Variants of a nanobody against an AraC-type protein from Laribacter

We start with a nanobody of 118 residues, which was modelled with its CDR loops and part of its framework lying against the target, an AraC-type DNA-binding domain-containing protein from Laribacter.

The target sequence was: MPAESWVDDIPGVMTYRARRPQQLRAVPVAQTTLITVESGIKRVVCGGQGWQVQAGEWLLLPALAQVQIENRPGNGGYLARCLPLDDEWLAALPALTDRLPASGGPAICCLPPDACIQEAWQHWCAGQQRQRPGPVQRQRMLELLLAICLAGGGRGLLRGAAELAPRVNRLLGTDLTLGAAELSRRLAMSESTLRRHLADEGHSLRELREHCRLERALALVQTSSLPIGQVAEACGYASASRFSARFRTRFGCTPRSLRAAR

The starting nanobody was: QVQLVESGGGMVQPGGSLRLSCAASGFRLSKYLSSWVRRAPGKGPEWVSTIFQSGRRTRYADSVKGRFTISRDNAKNTLYLQMNSLKPEDTALYYCAAINIRSYTQHWGQGTQVTVSS

The predicted pose of the binder on its target:
């Protein structure tokens, strides 16, 4: 039998385990992400502010945040579930509730244990495991997001209005090989318009692609048994040593040392 | 229901051959990066071989290179490991794993035992 953690998978949900503390610098958040800690503690620092998330609590990280993360095991280790939220789901919320703030930008939110959130989460997860039809799972997800809004987490679910970078990130998340021509076509704009609007937002396509590659690499290092060289290859790096160096520069640890903490 | 089921293990003398199978249900194996991983008694998991989604790229651990061949039959939705020139050190419980590198979902089988002894 492989490690016990491998039998707990919920389709579409990343499950992170650790036996030793992990510290990660400058973690990019490509899509708005819902996080729950089941065992241990997660600390997040962004912009000089910190959040501590304990077992049973909920955390929302908005798209395009860059955060410092510390994962601290408890007596039974560290266990957390992370779910990137589809932009389509977030776009549907304004029609369903008045609990989304009318002004102010997206924000990191930490929520205490909530029975409605937990029940909706378990219902959606069970449906993922049983492979329920997509339309059913979409409604279960909207129920979960509504429960979060009612609990005061609406700012964690806000979309950055009209921003291109998260939309590019979503497309790259499905296929890292999409070039500028394909991206511009799917976004219904010219390549020059795409590049100009990203620059106006303070981003470049090259930067966004590198962040998406590193985010995928981080997830594969923590959640899979793939040798580090194959993680690098799956993420589009030609050299395992260059990959490891870039990973260390970005996150403050090597892929091997991070995996050893599991 | 998503499932991976390994078969084809057994007892064999050194120098012998075995072919392991891993039948997938509930998902298309061709959409996943697929691996064989083994665990010898009292030891941690050891990666053996990987086949990438296209089926054109394969990788092998140095200890099995030249003796083992990974392949996939998309029509049968089945992963294979052909093991030739088996050695006592190949004795282990062999698992198949499928990893979706977009969603990071992983599926594992329960394993099939391979025992190589004289």

Every structure and every effect on binding here was a computational judgment, not a measurement. Residues are numbered sequentially along each chain, not by an antibody scheme.

The binder's CDR2 gathered around Gln230 and Glu233 on a target helix, while its Leu33 and Ile99 met the target's Leu226. Much of CDR3 lay along target residues Arg216 to Ser224, and the framework reached the target's N-terminus. Each trial altered the best design so far, which we will call the parent, and was compared with it.

In trial 1, introducing threonine in place of Tyr104 in CDR3 was predicted to leave binding about the same. The tyrosine had rested against the target's Met14, Arg216, Ala219 and Leu220, whereas threonine found no lasting partner. Elsewhere, the binder's Ile101 and Trp108 lost touch with the target's Leu220 and Trp6, and its Arg102 traded a hydrogen bond to the target's Thr174 for one to Arg216. The ring was apparently dispensable despite its contacts. The parent stayed.

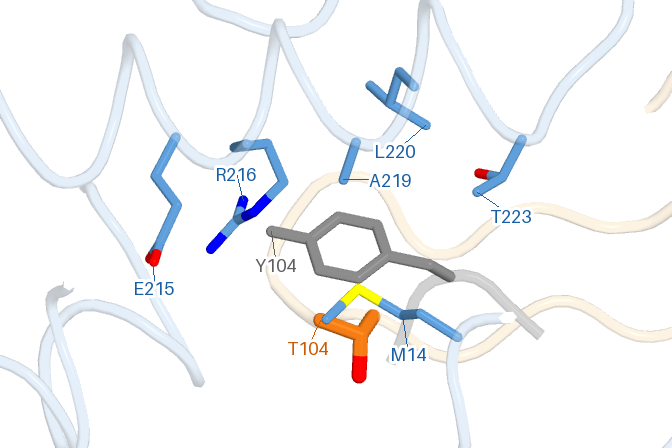
Threonine in place of Tyr104, with the old side chain gray, the new one orange, and target residues including Met14, Arg216, Ala219 and Leu220 blue. Only one of the repeated predictions is pictured each time, with dashes for its possible hydrogen bonds; the discussion ignores those that don't recur across predictions.

Trial 2 assessed valine in place of Ile99 with leucine in place of Gln106, both in CDR3, and predicted binding was far weaker than the parent's. Ile99 had touched the target's Leu226, and Gln106 had met Ser224 and hydrogen-bonded to the backbone of Thr223. The variant could not be placed reliably. Valine has less reach and a leucine side chain cannot hydrogen-bond, so either could have been responsible.

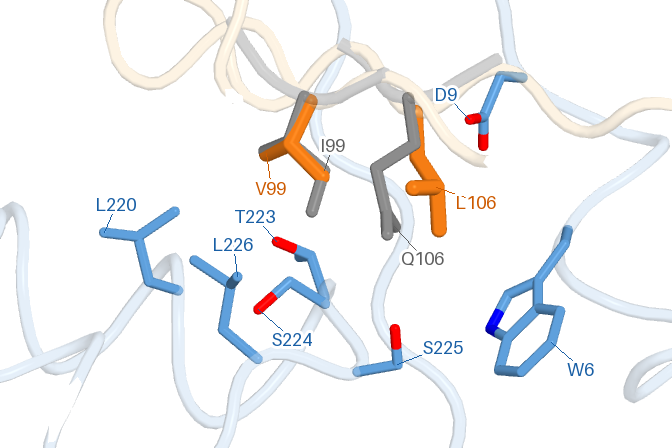
Valine in place of Ile99 and leucine in place of Gln106, laid onto the parent's pose near target residues Thr223, Ser224 and Leu226.

In trial 3, threonine in place of Arg59 in CDR2 greatly hindered modelled binding. The arginine had lain against the target's Gln230 and formed a salt bridge with Glu233, and without it no dependable arrangement emerged. A short, neutral side chain presumably could supply neither the reach nor the charge.

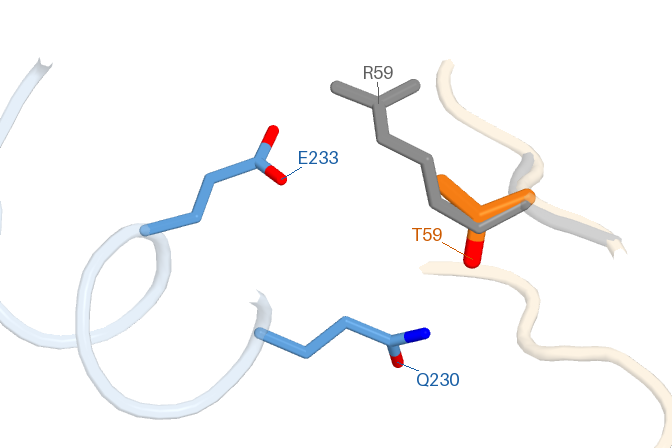
Threonine in place of Arg59, laid onto the parent's pose beside target residues Gln230 and Glu233.

In trial 4, introducing isoleucine in place of Leu33 in CDR1 was predicted to raise binding. Both side chains touched the target's Leu226, but CDR3 adjusted: Ile99 gained contact with the target's Ser224, Gln106 gained a hydrogen bond to the backbone of Ser225, and Ile101 left Ala234. The different branching may have let neighbouring residues settle differently. This variant became the parent.

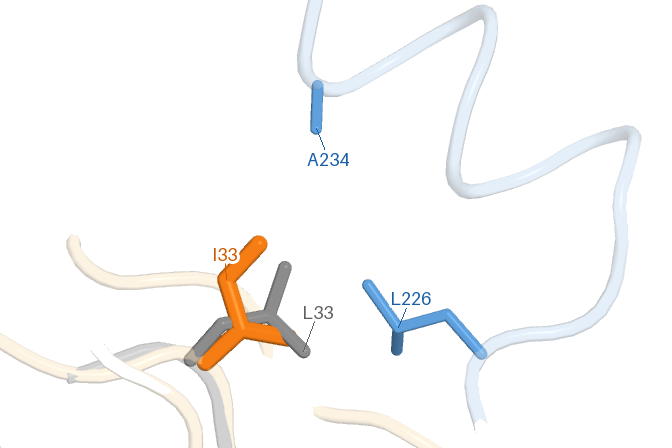
Isoleucine in place of Leu33, with target residues Leu226 and Ala234.

The variant in trial 5 had leucine in place of Phe52 in CDR2, and its computed binding was far weaker than the parent's. The phenyl ring had lain across the target's Gln230 and Glu233, and with leucine the binder's position became uncertain. Since leucine is also hydrophobic, the broad, flat shape of the ring seemed to matter.

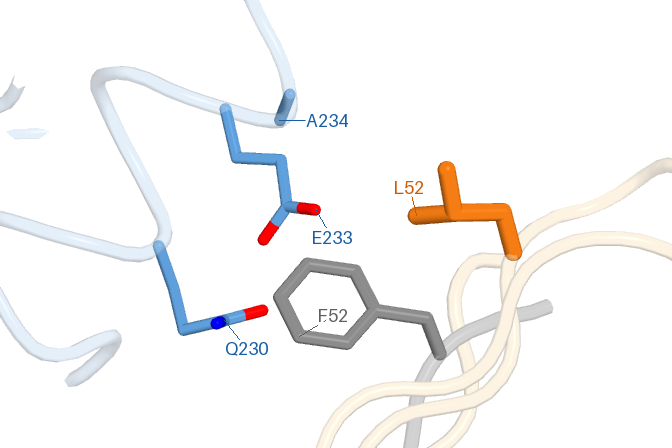
Leucine in place of Phe52, with target residues Gln230, Glu233 and Ala234.

In trial 6, valine in place of Thr50 in CDR2 severely hindered predicted binding. Valine still touched the target's Gln230, but threonine's hydrogen bond to it was gone, and the binder's Phe52 lost contact with that glutamine too. Valine is nearly threonine's shape, with a methyl where the hydroxyl was, which points to the hydroxyl as the important part.

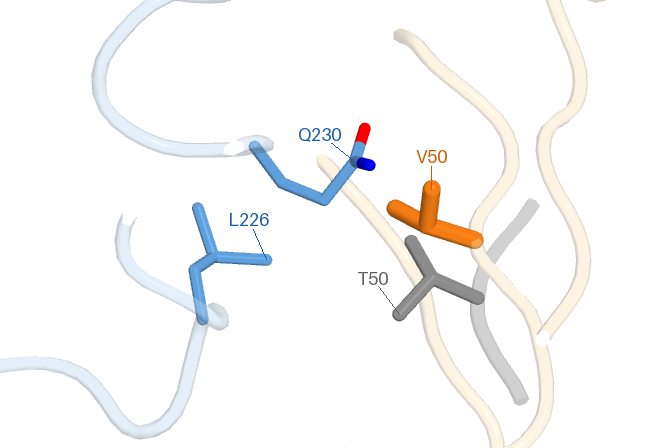
Valine in place of Thr50, with target residues Leu226 and Gln230.

In trial 7, introducing phenylalanine in place of Leu29 and tryptophan in place of Phe52 was predicted to raise binding greatly. Position 29, in CDR1, had no persistent contact with the target before or after, and tryptophan covered the same Gln230 and Glu233 as the old ring. The backbone of the binder's Gly26 gained a hydrogen bond to the target's Gln131, while Ile99 lost its contact with Ser224. The larger ring may have covered the helix better, or Phe29 may have shaped CDR1 from within, but the trial could not separate them. Both went into the new parent.

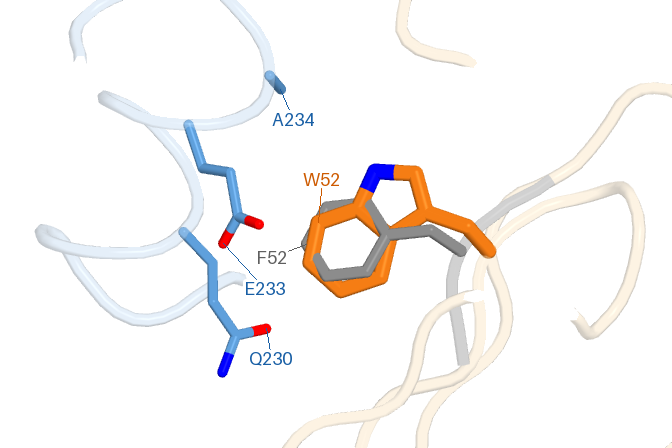
Tryptophan in place of Phe52, with target residues Gln230, Glu233 and Ala234.

Trial 8 assessed leucine back in place of Ile33, and expected binding was on par with the parent's. Isoleucine by now only grazed the target's Leu226, and leucine made fuller contact without any benefit. Isoleucine's earlier advantage thus seemed to depend on its surroundings. The parent kept Ile33.

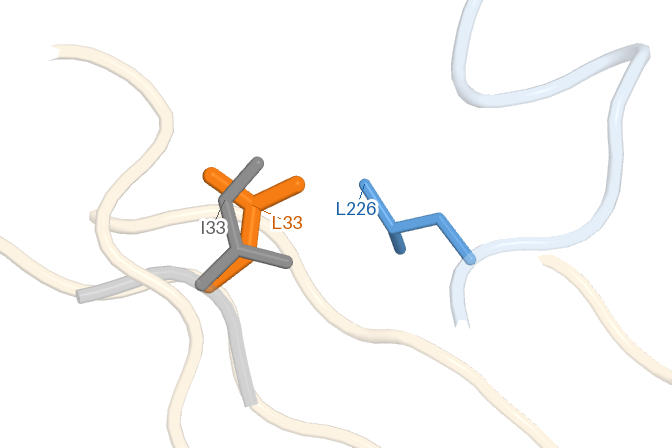
Leucine in place of Ile33, with target residue Leu226.

In trial 9, aspartate in place of both Ile33 and Ser35 in CDR1 greatly hindered computed binding. Each original residue had lightly brushed the target's Leu226, and the variant had no trustworthy placement. Burying carboxylates beside a leucine would strip them of water without offering a partner, a plausible cost, although neither replacement was tried alone.

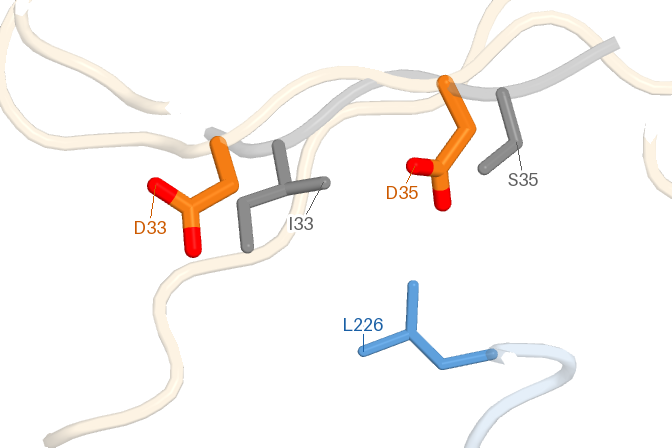
Aspartate in place of Ile33 and Ser35, with target residue Leu226.

In trial 10, introducing arginine in place of Trp52 was predicted to lower binding sharply. The ring over the target's Gln230 and Glu233 was gone, and the model no longer settled on a clear complex. You might expect arginine to suit a nearby glutamate, but the binder's Arg57 and Arg59 already paired with it. More positive charge apparently could not substitute for an aromatic surface.

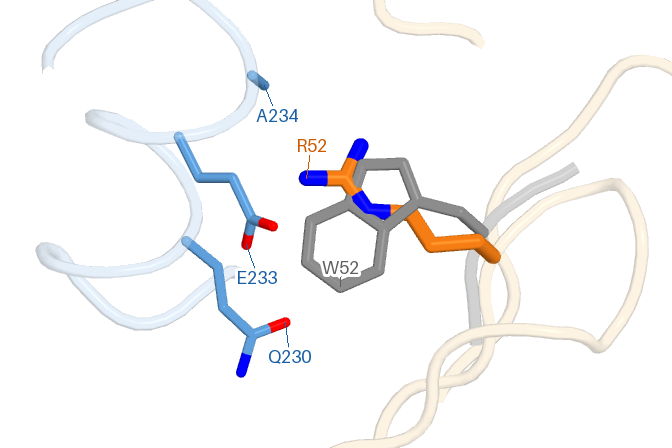
Arginine in place of Trp52, with target residues Gln230, Glu233 and Ala234.

The variant in trial 11 had leucine in place of Arg57 and arginine in place of Tyr104, and its predicted binding was far weaker than the parent's. Arg57, in CDR2, had formed a salt bridge with the target's Glu233, and Tyr104 had covered the patch around Arg216 and Leu220. No reliable structure resulted. Losing the salt bridge could have hurt, as could bringing a positive charge near Arg216.

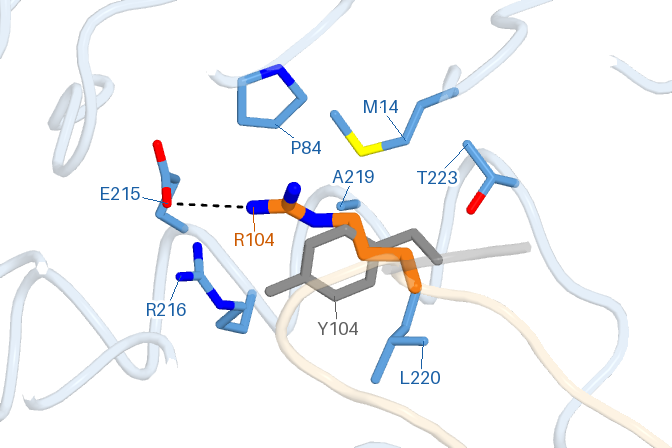
Arginine in place of Tyr104, with target residues including Met14, Glu215, Arg216 and Leu220.

In trial 12, histidine in place of Gly26 with serine in place of Gln106 strongly hindered modelled binding. Histidine kept the backbone hydrogen bond from CDR1 to the target's Gln131. Glutamine had touched the target's Ser224 and hydrogen-bonded to the backbone and side chain of Ser225, whereas serine bonded to the backbone of Thr223. The binder's Ile99 regained Ser224, and its Arg39 lost the target's Met1. The lost bonds to Ser225 offer one explanation, but replacing a flexible glycine may also have carried a cost.

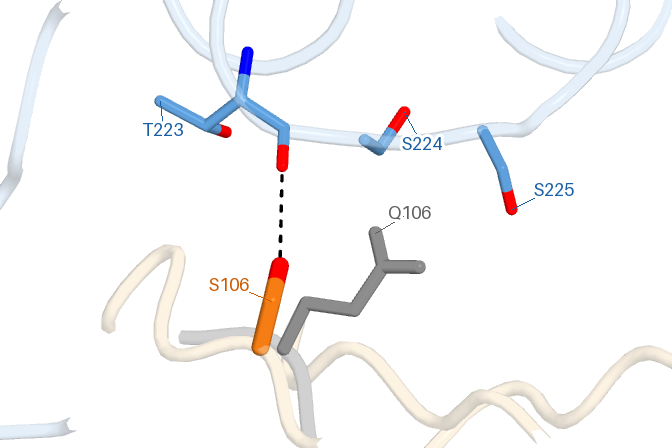
Serine in place of Gln106, with target residues Thr223, Ser224 and Ser225.

In trial 13, introducing valine in place of Ser35 and threonine in place of Trp52 was predicted to lower binding greatly. Serine had only skimmed the target's Leu226, while tryptophan had covered Gln230 and Glu233. Where the variant sat was unclear. Losing the ring would fit the earlier results at position 52, but valine's own effect remained unknown.

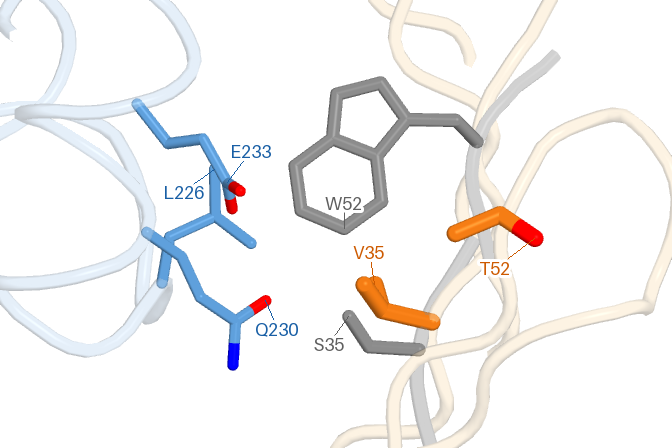
Valine in place of Ser35 and threonine in place of Trp52, with target residues Leu226, Gln230 and Glu233.

Trial 14 assessed arginine in place of Trp52 with isoleucine in place of Tyr104, and computed binding was far weaker than the parent's. This removed the rings facing the target's Gln230 and Leu220, and left no convincing fit. Arginine at 52 had been damaging by itself, so the result said little about isoleucine.

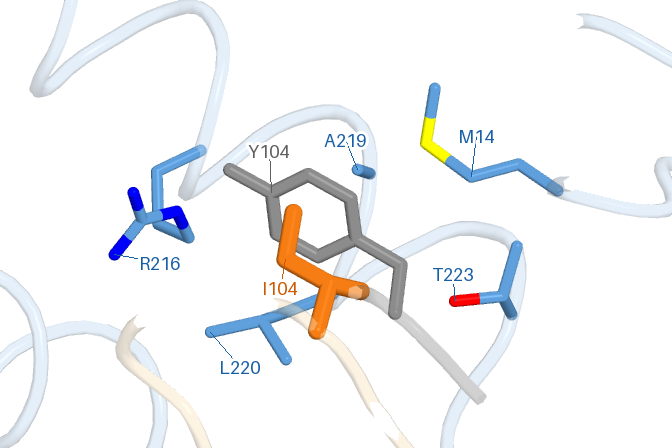
Isoleucine in place of Tyr104, with target residues including Met14, Arg216, Ala219 and Leu220.

In trial 15, histidine in place of Thr50 greatly hindered predicted binding. Histidine kept both the contact and the hydrogen bond with the target's Gln230 and also reached Leu226, while the binder's Arg39 lost the target's Met1. These contacts do not explain so large a drop. Taken with the valine result, it suggests that the position needed small size as well as a hydrogen bond.

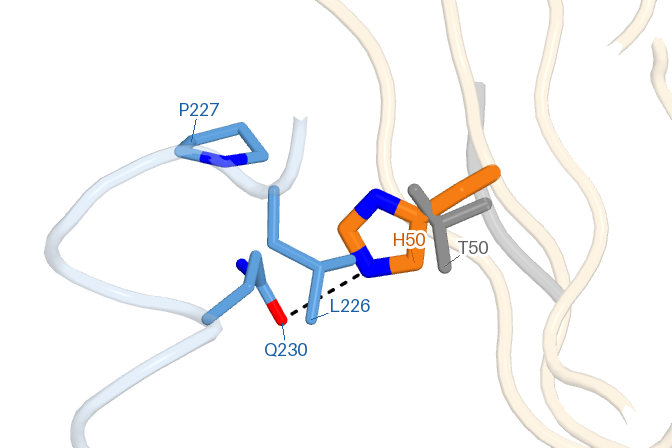
Histidine in place of Thr50, with target residues Leu226, Pro227 and Gln230.

In trial 16, introducing leucine in place of Ser103 in CDR3 was predicted to raise binding. Serine had scarcely reached the target's Met14. Leucine nestled against Pro11 and Gly12 in a target loop, and its backbone hydrogen-bonded to that of Gly12. The binder's Thr105 also gained contact with Pro11, though Arg39 lost Met1. The larger nonpolar side chain probably helped draw the loops together, and the replacement was kept.

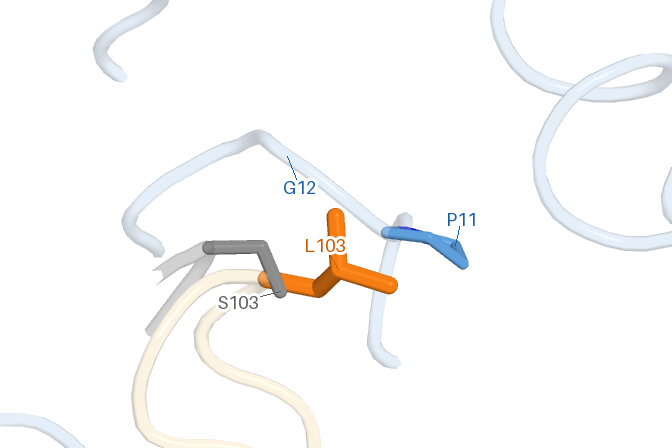
Leucine in place of Ser103, with target residues Pro11 and Gly12.

That variant was the best of the series. It differed from the start by Phe29, Ile33, Trp52 and Leu103, its interface was modelled with confidence, and its predicted binding was far stronger than the starting design's.

Its sequence was: QVQLVESGGGMVQPGGSLRLSCAASGFRFSKYISSWVRRAPGKGPEWVSTIWQSGRRTRYADSVKGRFTISRDNAKNTLYLQMNSLKPEDTALYYCAAINIRLYTQHWGQGTQVTVSS

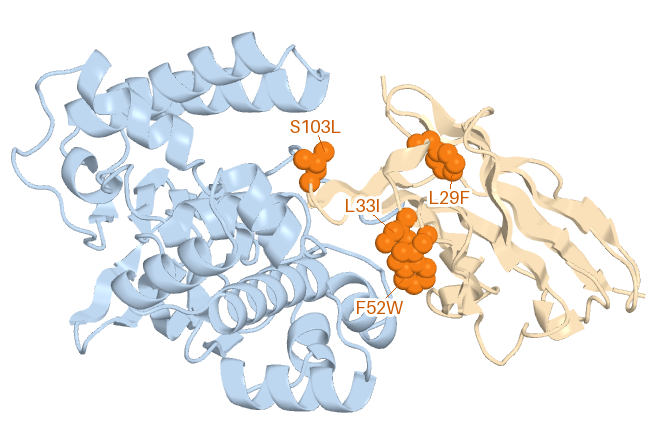
The whole final complex, with the target pale blue, the binder pale orange, and the side chains that differ from the start as orange spheres.

So what did this target want from a binder? The predictions were clearest around its Gln230 and Glu233. There they favored a small hydrogen-bonding threonine at binder position 50, an aromatic ring at 52, and arginine at 59 and probably 57. Tryptophan at 52 did best, though it was tested only alongside Phe29. Facing the target's Leu226, they favored isoleucine or leucine at 33. In CDR3 they favored leucine at 103 against the target's Pro11 and Gly12, while support for Ile99 and a long, polar Gln106 came only from paired replacements. Tyr104 looked important, yet gave way to threonine in the starting design at no evident cost.

The predictions argued against losing the ring at 52, removing the hydroxyl or adding bulk at 50, breaking the salt bridges to the target's Glu233, and crowding negative charge against its Leu226.